# Designing a minibinder for a Bacillota macro domain protein

The surface covered by the binder spans two target helices, the strands between them and an adjoining loop, mixing nonpolar side chains with charged ones. The target is a macro domain-containing protein from Bacillota, possibly one domain of it. The binder has 82 residues and meets it mainly through its own helices 2 and 3.

Target sequence: MSFEIIRNDITKMRVDAIVNAANTALQMGGGVCGAIFKAAGADKLQKACNELGPIKTGEAVITSGFELPAKYIIHTAGPVYKDGKHNEVELLRACYINSLAFAQETGCESIAFPLISSGIYGYPKAEALAIATASITSFLSNSDMHVYLVVFDQAAVTVS

Starting binder: MSLYDEVKSMDEKARRRAKKKLLKALKKLRKNPTLKELARFALIIIAAPDLGDKKSRKLNKKVVKEYRKLRRRHMRRQARRR

The predicted pose of the binder on its target:
Amino acid sequence: MSFEIIRNDITKMRVDAIVNAANTALQMGGGVCGAIFKAAGADKLQKACNELGPIKTGEAVITSGFELPAKYIIHTAGPVYKDGKHNEVELLRACYINSLAFAQETGCESIAFPLISSGIYGYPKAEALAIATASITSFLSNSDMHVYLVVFDQAAVTVS
Amino acid sequence: MSLYDEVKSMDEKARRRAKKKLLKALKKLRKNPTLKELARFALIIIAAPDLGDKKSRKLNKKVVKEYRKLRRRHMRRQARRR
């Protein structure tokens, strides 16, 4: 088993599955979602997502990776952070649990996560990181999967 | 046989294969709605060729609606396992 927190472009990772920080409508968005759609082939991925969506916050759905190196994309809709009193912790935890369960049941040996809900959804980064870490390490107590948490460009944004 | 007729015939065969595969996958999912079968069904839906006729589109909507219900039920069950 392994858990690594890394800086990388999630769309270029050679893993069995990458996780898309999706919206509930499964529409192409900005940020990590936009990058994934563009790299996978936006028209094809959007057509696939339209067949499967919508999803509710905390839910996950799987598609193929299309033009990505990854075999699968697991789309999960994280909570929009308000004040922490709207079940945000449980919903964010569900995103990790449901995504890891899909990866396990489809035979994935590796998976890469973005920091779900931490961008425009406003989840405080330290709290989001703690929930991701706790959920992933709990899963890894009974799994040999290699899990990457990809922290994208927050250092680049703060430096520039 | 014209080129148009050959292409149309190939499209019809592809449509019949896709429909059969979709219905077979749905039967498996109804019988045992596991995450594995949910994933397999999703991959079949997204790989299926565009079924242009109205009847096939209506069937697809009903099938996807049932898939979404089974997916949601399972996701709630998974969230409770701790």

All structures and binding effects here are computed, and none has been tested by experiment. Each variant is built on and compared with the working design, the best so far. Edits are always to the binder.

## Target F102 and the K56–E59 stretch

Q: Binder A39, in helix 2, rests on target F102, and the terminal R82 lies near the like-charged target R93. If I introduce A39Y and R82D, does predicted binding go down?

A: Yes, it drops sharply. The model finds no convincing placement for the binder. Tyrosine may be too large for the space beside F102, but the two edits cannot be judged separately.

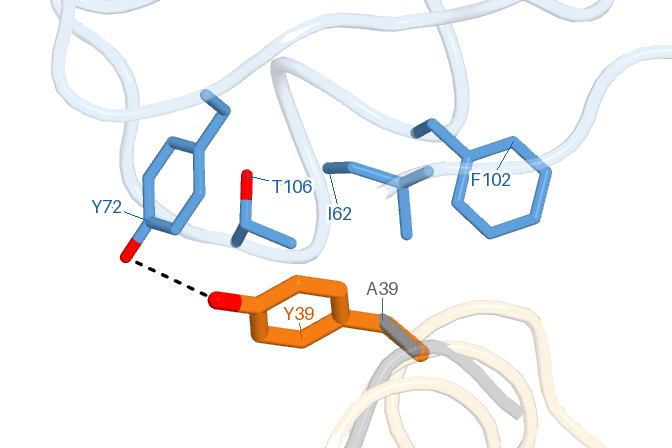
A39Y near target I62, Y72, F102 and T106, with the old side chain gray, the new one orange and target residues blue. The close-ups each come from a single predicted structure, whose polar contacts are dashed; some don't hold up in repeat predictions, and the text doesn't count them.

Q: Binder R72, in helix 3, forms a salt bridge with target E59 but also lies against the positive target K56. Is binding predicted to get worse or better with R72H?

A: Most likely neither, so R72 stays. Histidine hydrogen-bonds to both K56 and E59. Losing the salt bridge may be offset by these bonds and by less repulsion.

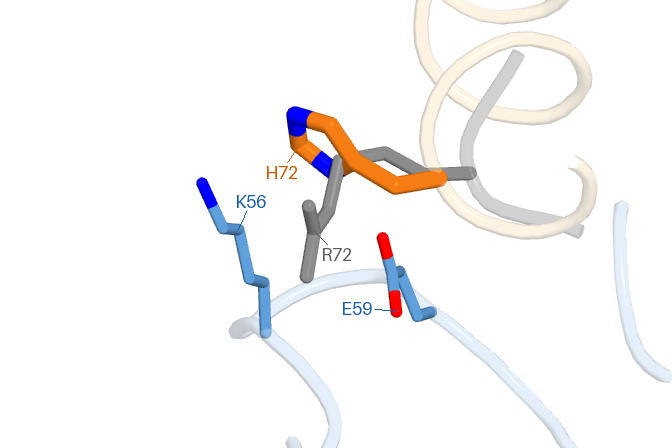
R72H beside target K56 and E59.

Q: Binder M75, in helix 3, touches target E59, N98 and F102. Is the M75F variant expected to keep, gain or lose binding?

A: It is likely to gain, and M75F enters the working design. The ring retains those partners and also reaches target A60. A broad, rigid side chain probably fills this spot better than flexible methionine.

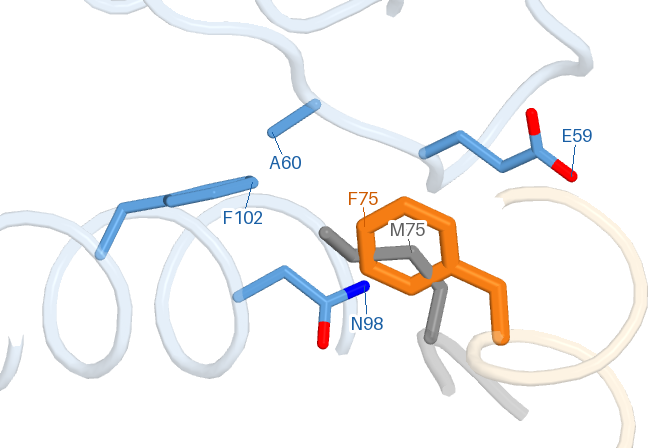
M75F among target E59, A60, N98 and F102.

## Around target L52 and T63

Q: Binder R68, in helix 3, hydrogen-bonds to the backbone of target E51 and G53. Does R68Y do anything to predicted binding?

A: Yes, it weakens it. Tyrosine keeps both bonds and adds packing against target E51, L52 and G53, while a salt bridge from binder D50 to target K47 disappears. The contacts give no clear explanation, though a flexible, positive side chain may suit the acidic E51 better.

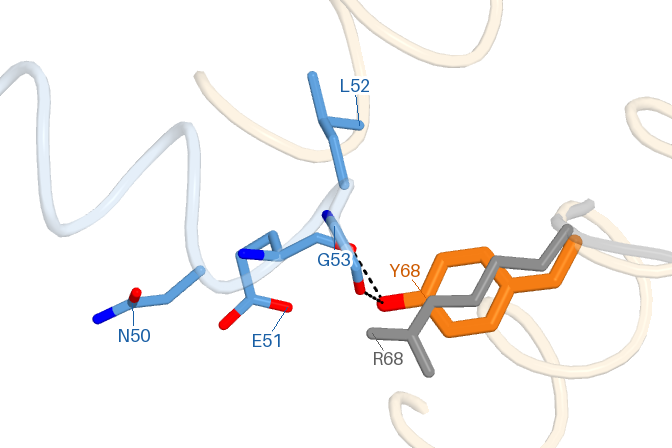
R68Y beside target N50, E51, L52 and G53.

Q: Binder I46, in helix 2, nestles against target A48, L52 and T63, and R68 holds the backbone nearby. Do I46L and R68K make this a better binder in the model?

A: No, a worse one. Leucine keeps the same partners and adds target E51, and lysine preserves the backbone bonds. Binder I45 loses target L52, however, and the D50 salt bridge goes. Leucine's different branching may disturb the fit, but this variant cannot isolate the cause.

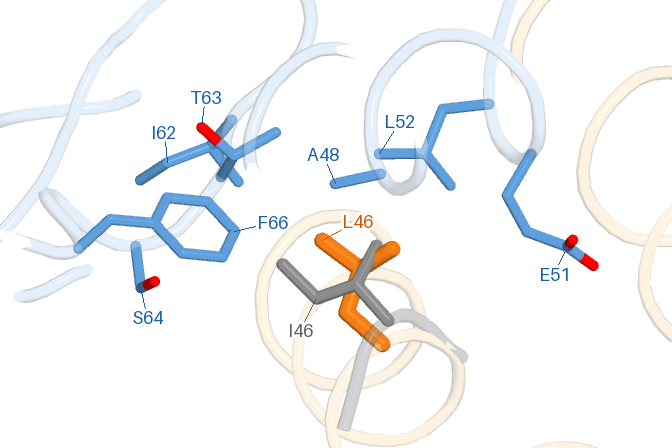
I46L surrounded by target A48, E51, L52, T63 and F66.

Q: Binder A42, in helix 2, and Y67, in helix 3, both lean on target L52. If I introduce A42K and Y67K, does computed binding go down?

A: Yes, steeply, and no reliable complex emerges. Two positive charges against a leucine are probably costly to bury, and either edit could be responsible.

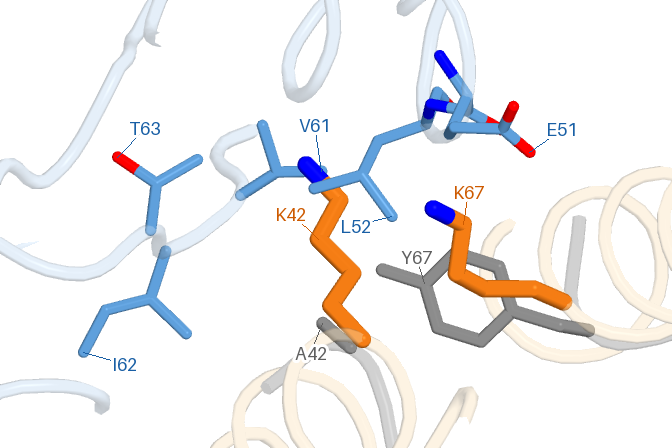
A42K and Y67K, laid onto the earlier design's pose, near target E51, L52, V61, I62 and T63.

Q: Binder L43, in helix 2, contacts target T63 and Y72. Does predicted binding get worse or better with L43A?

A: Most likely neither, and L43 is retained. Alanine makes no lasting contact with the target, and the D50 salt bridge is lost again. Neither that bridge nor leucine's packing seems essential.

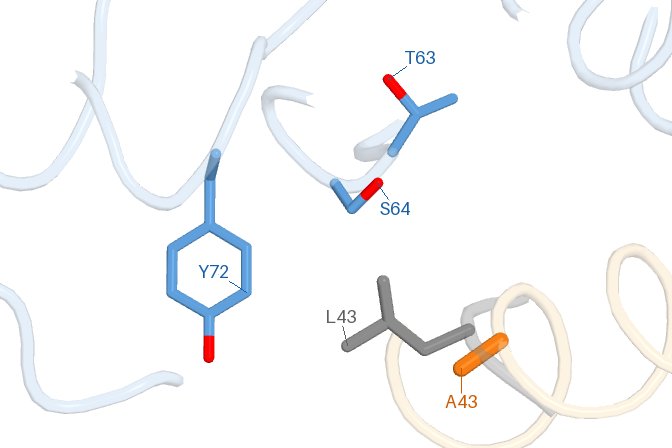
L43A opposite target T63, S64 and Y72.

## The target's L52–P54 backbone and its neighbours

Q: Binder R71, in helix 3, hydrogen-bonds to the backbone of target L52 and P54 and lies against target V61. Is the R71F variant expected to keep, gain or lose binding?

A: It is likely to lose a great deal, and the binder has no dependable position on the target. Phenylalanine's ring cannot donate hydrogen bonds to backbone oxygens, which probably removes an anchor.

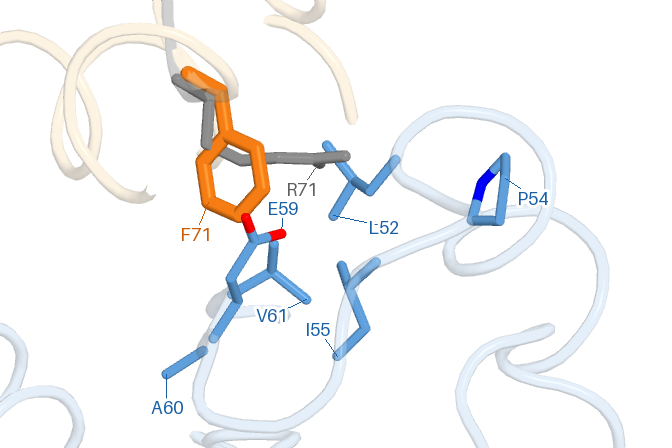
R71F near target L52, P54, I55 and V61.

Q: Does R71Q, a polar replacement for the same backbone-bonding arginine, do anything to predicted binding?

A: Yes, it weakens it greatly, again leaving the placement uncertain. Glutamine can donate hydrogen bonds, but it is shorter and uncharged. Both results suggest that this site needs arginine's reach and its charged, multi-donor tip.

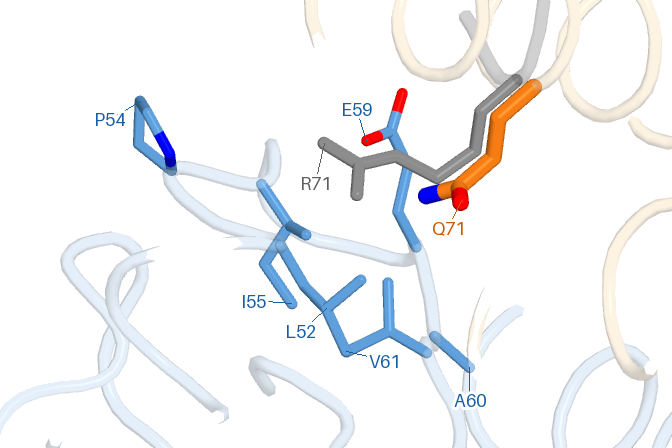
R71Q near target L52, P54, I55 and V61.

Q: Binder L43 touches target T63 and Y72, while binder Y67 covers target L52. Do L43N and Y67S improve this binder in the model?

A: No, they make it far worse, with no trustworthy complex. Since alanine is tolerated at 43, suspicion falls on losing the tyrosine, although a polar asparagine could also hurt.

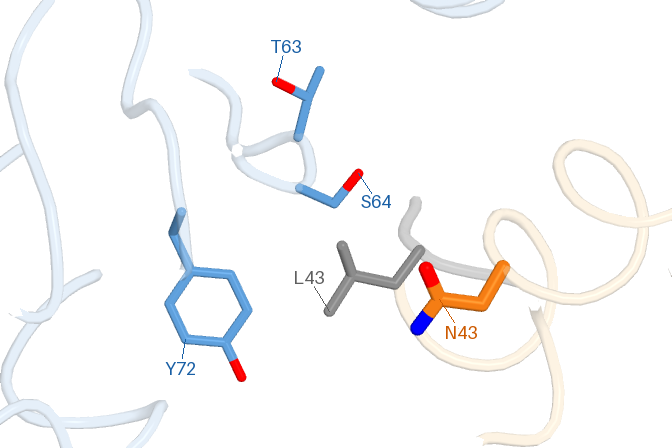
L43N, laid onto the earlier design's pose, near target T63, S64 and Y72.

Q: If I introduce Y67E alone, replacing the ring that covers target L52, does predicted binding go down?

A: Yes, it drops heavily. Glutamate only grazes L52, and helix 2 appears to shift: binder A42 leaves L52, while binder L43 trades target T63 for T106. Every variant lacking Y67 fares badly, suggesting that its large ring helps seat the binder on L52.

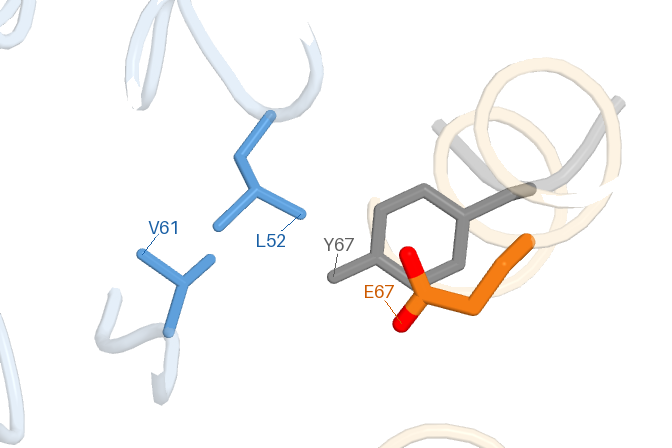
Y67E beside target L52 and V61.

Q: Binder A42 also sits against target L52. Is binding expected to get worse or better with A42L?

A: Much worse, most likely, and the model cannot settle on a binding arrangement. Leucine is nonpolar like its partner, so size is the probable problem. That would also fit the earlier variant carrying A42K.

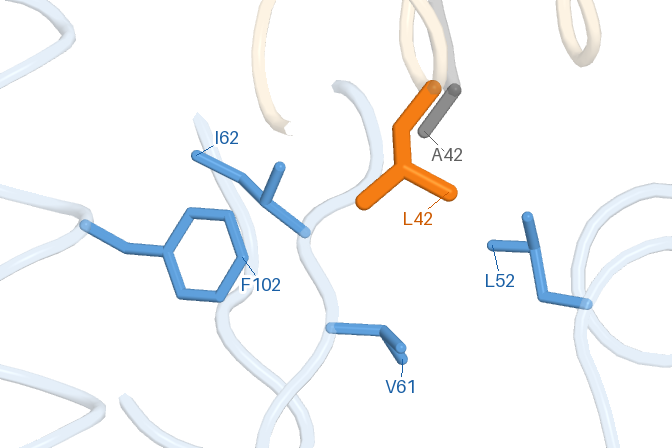
A42L among target L52, V61, I62 and F102.

## The flanks at target E51 and F102

Q: Binder N60, in helix 3, only brushes target E51. Is the N60R variant expected to keep, gain or lose binding?

A: It is likely to gain, and N60R joins the working design. Arginine lies along E51 and forms a salt bridge with it, and binder V64 now touches E51 too. The longer, positive side chain probably exploits a charge that asparagine could hardly reach.

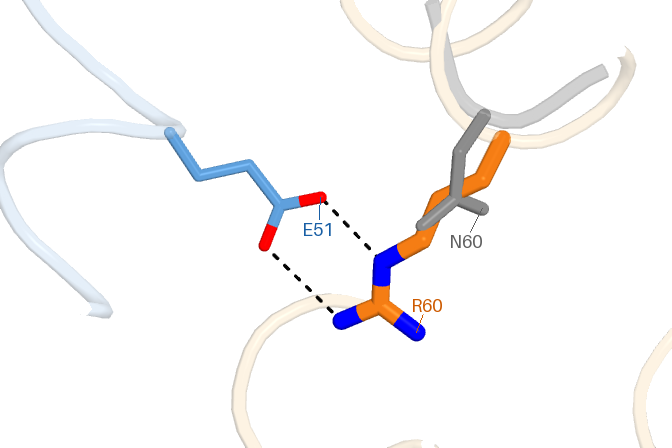
N60R beside target E51.

Q: Binder Y4, in helix 1, has no regular target contact, and L35, in helix 2, meets target A101 and F102. Do Y4F and L35M do anything to predicted binding?

A: Yes, they strengthen it, and both are carried forward. F4 stays off the interface, while methionine keeps both partners and extends to target N98. Binder L38 also comes against target F102. Methionine's reach is a plausible cause, but an indirect effect of Y4F cannot be excluded.

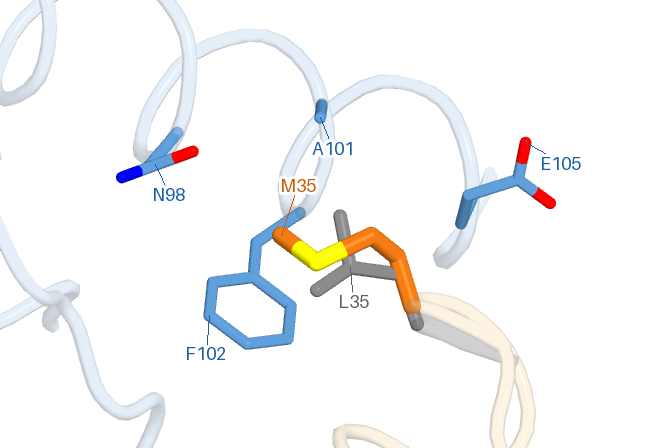
L35M against target N98, A101, F102 and E105.

Q: Binder R68 now bonds to the backbone of target E51 and touches target L52, while binder F75 contacts target E59, A60, N98 and F102. Do R68K and F75M make a better binder in the model?

A: No, a worse one. Lysine keeps arginine's contacts and adds a backbone bond to target G53, but methionine gives up A60 and N98. Given the earlier gain from M75F alone, losing the ring is the likelier cause.

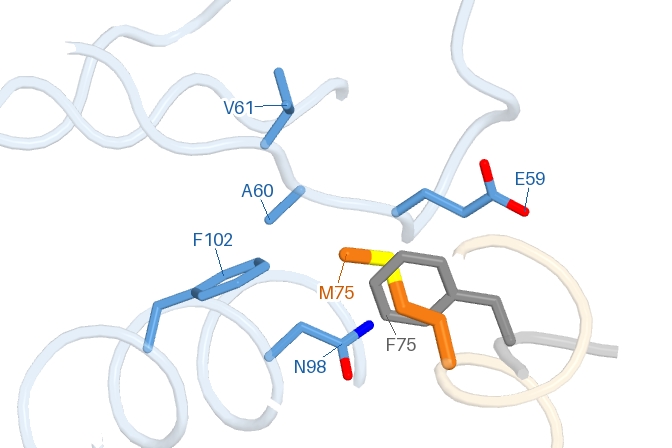
F75M near target E59, A60, V61, N98 and F102.

Q: Binder S2, in the opening loop, makes no consistent target contact, and R68 meets target E51 and L52. If I introduce S2D and R68K, does predicted binding go down?

A: No, it holds steady, and the working design is unchanged. D2 stays clear of the target, and lysine bonds to the backbone of target E51 and G53. Lysine thus seems acceptable at 68, which points toward I46L and F75M as the costly edits in the earlier pairs.

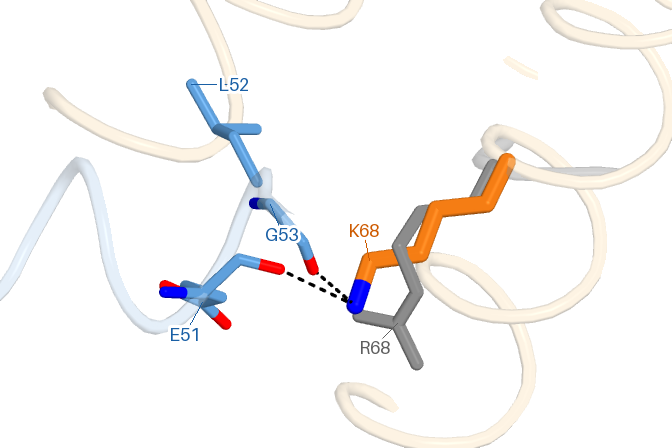
R68K beside target E51, L52 and G53.

## The whole interface

The best design carries Y4F, L35M, N60R and M75F. It is predicted to bind far better than the start, and its interface is modelled with confidence.

Final binder: MSLFDEVKSMDEKARRRAKKKLLKALKKLRKNPTMKELARFALIIIAAPDLGDKKSRKLRKKVVKEYRKLRRRHFRRQARRR

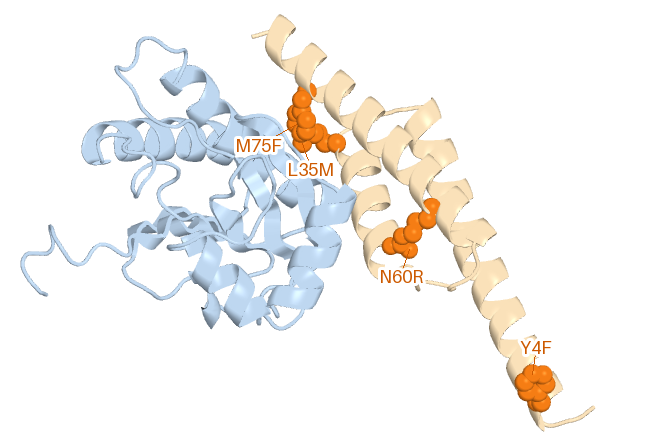
The final complex, with the target pale blue, the binder pale orange and side chains that differ from the start as orange spheres.

The predictions favor a close nonpolar fit around target L52: a small alanine at binder position 42, an aromatic tyrosine at 67 and probably isoleucine at 46. Against target F102, they favor phenylalanine at 75 and, less certainly, methionine at 35 and alanine at 39.

On the polar side, they favor arginine at 71 to hold the backbone of target L52 and P54, and arginine at 60 to pair with target E51. Position 68 appears to take arginine or lysine. There is also some freedom at 72, which accepts histidine, and at 43, which accepts alanine.

The modelled results argue against bulk at 42 and probably 39, small polar or charged side chains at 67, tyrosine at 68, and giving up the arginine at 71.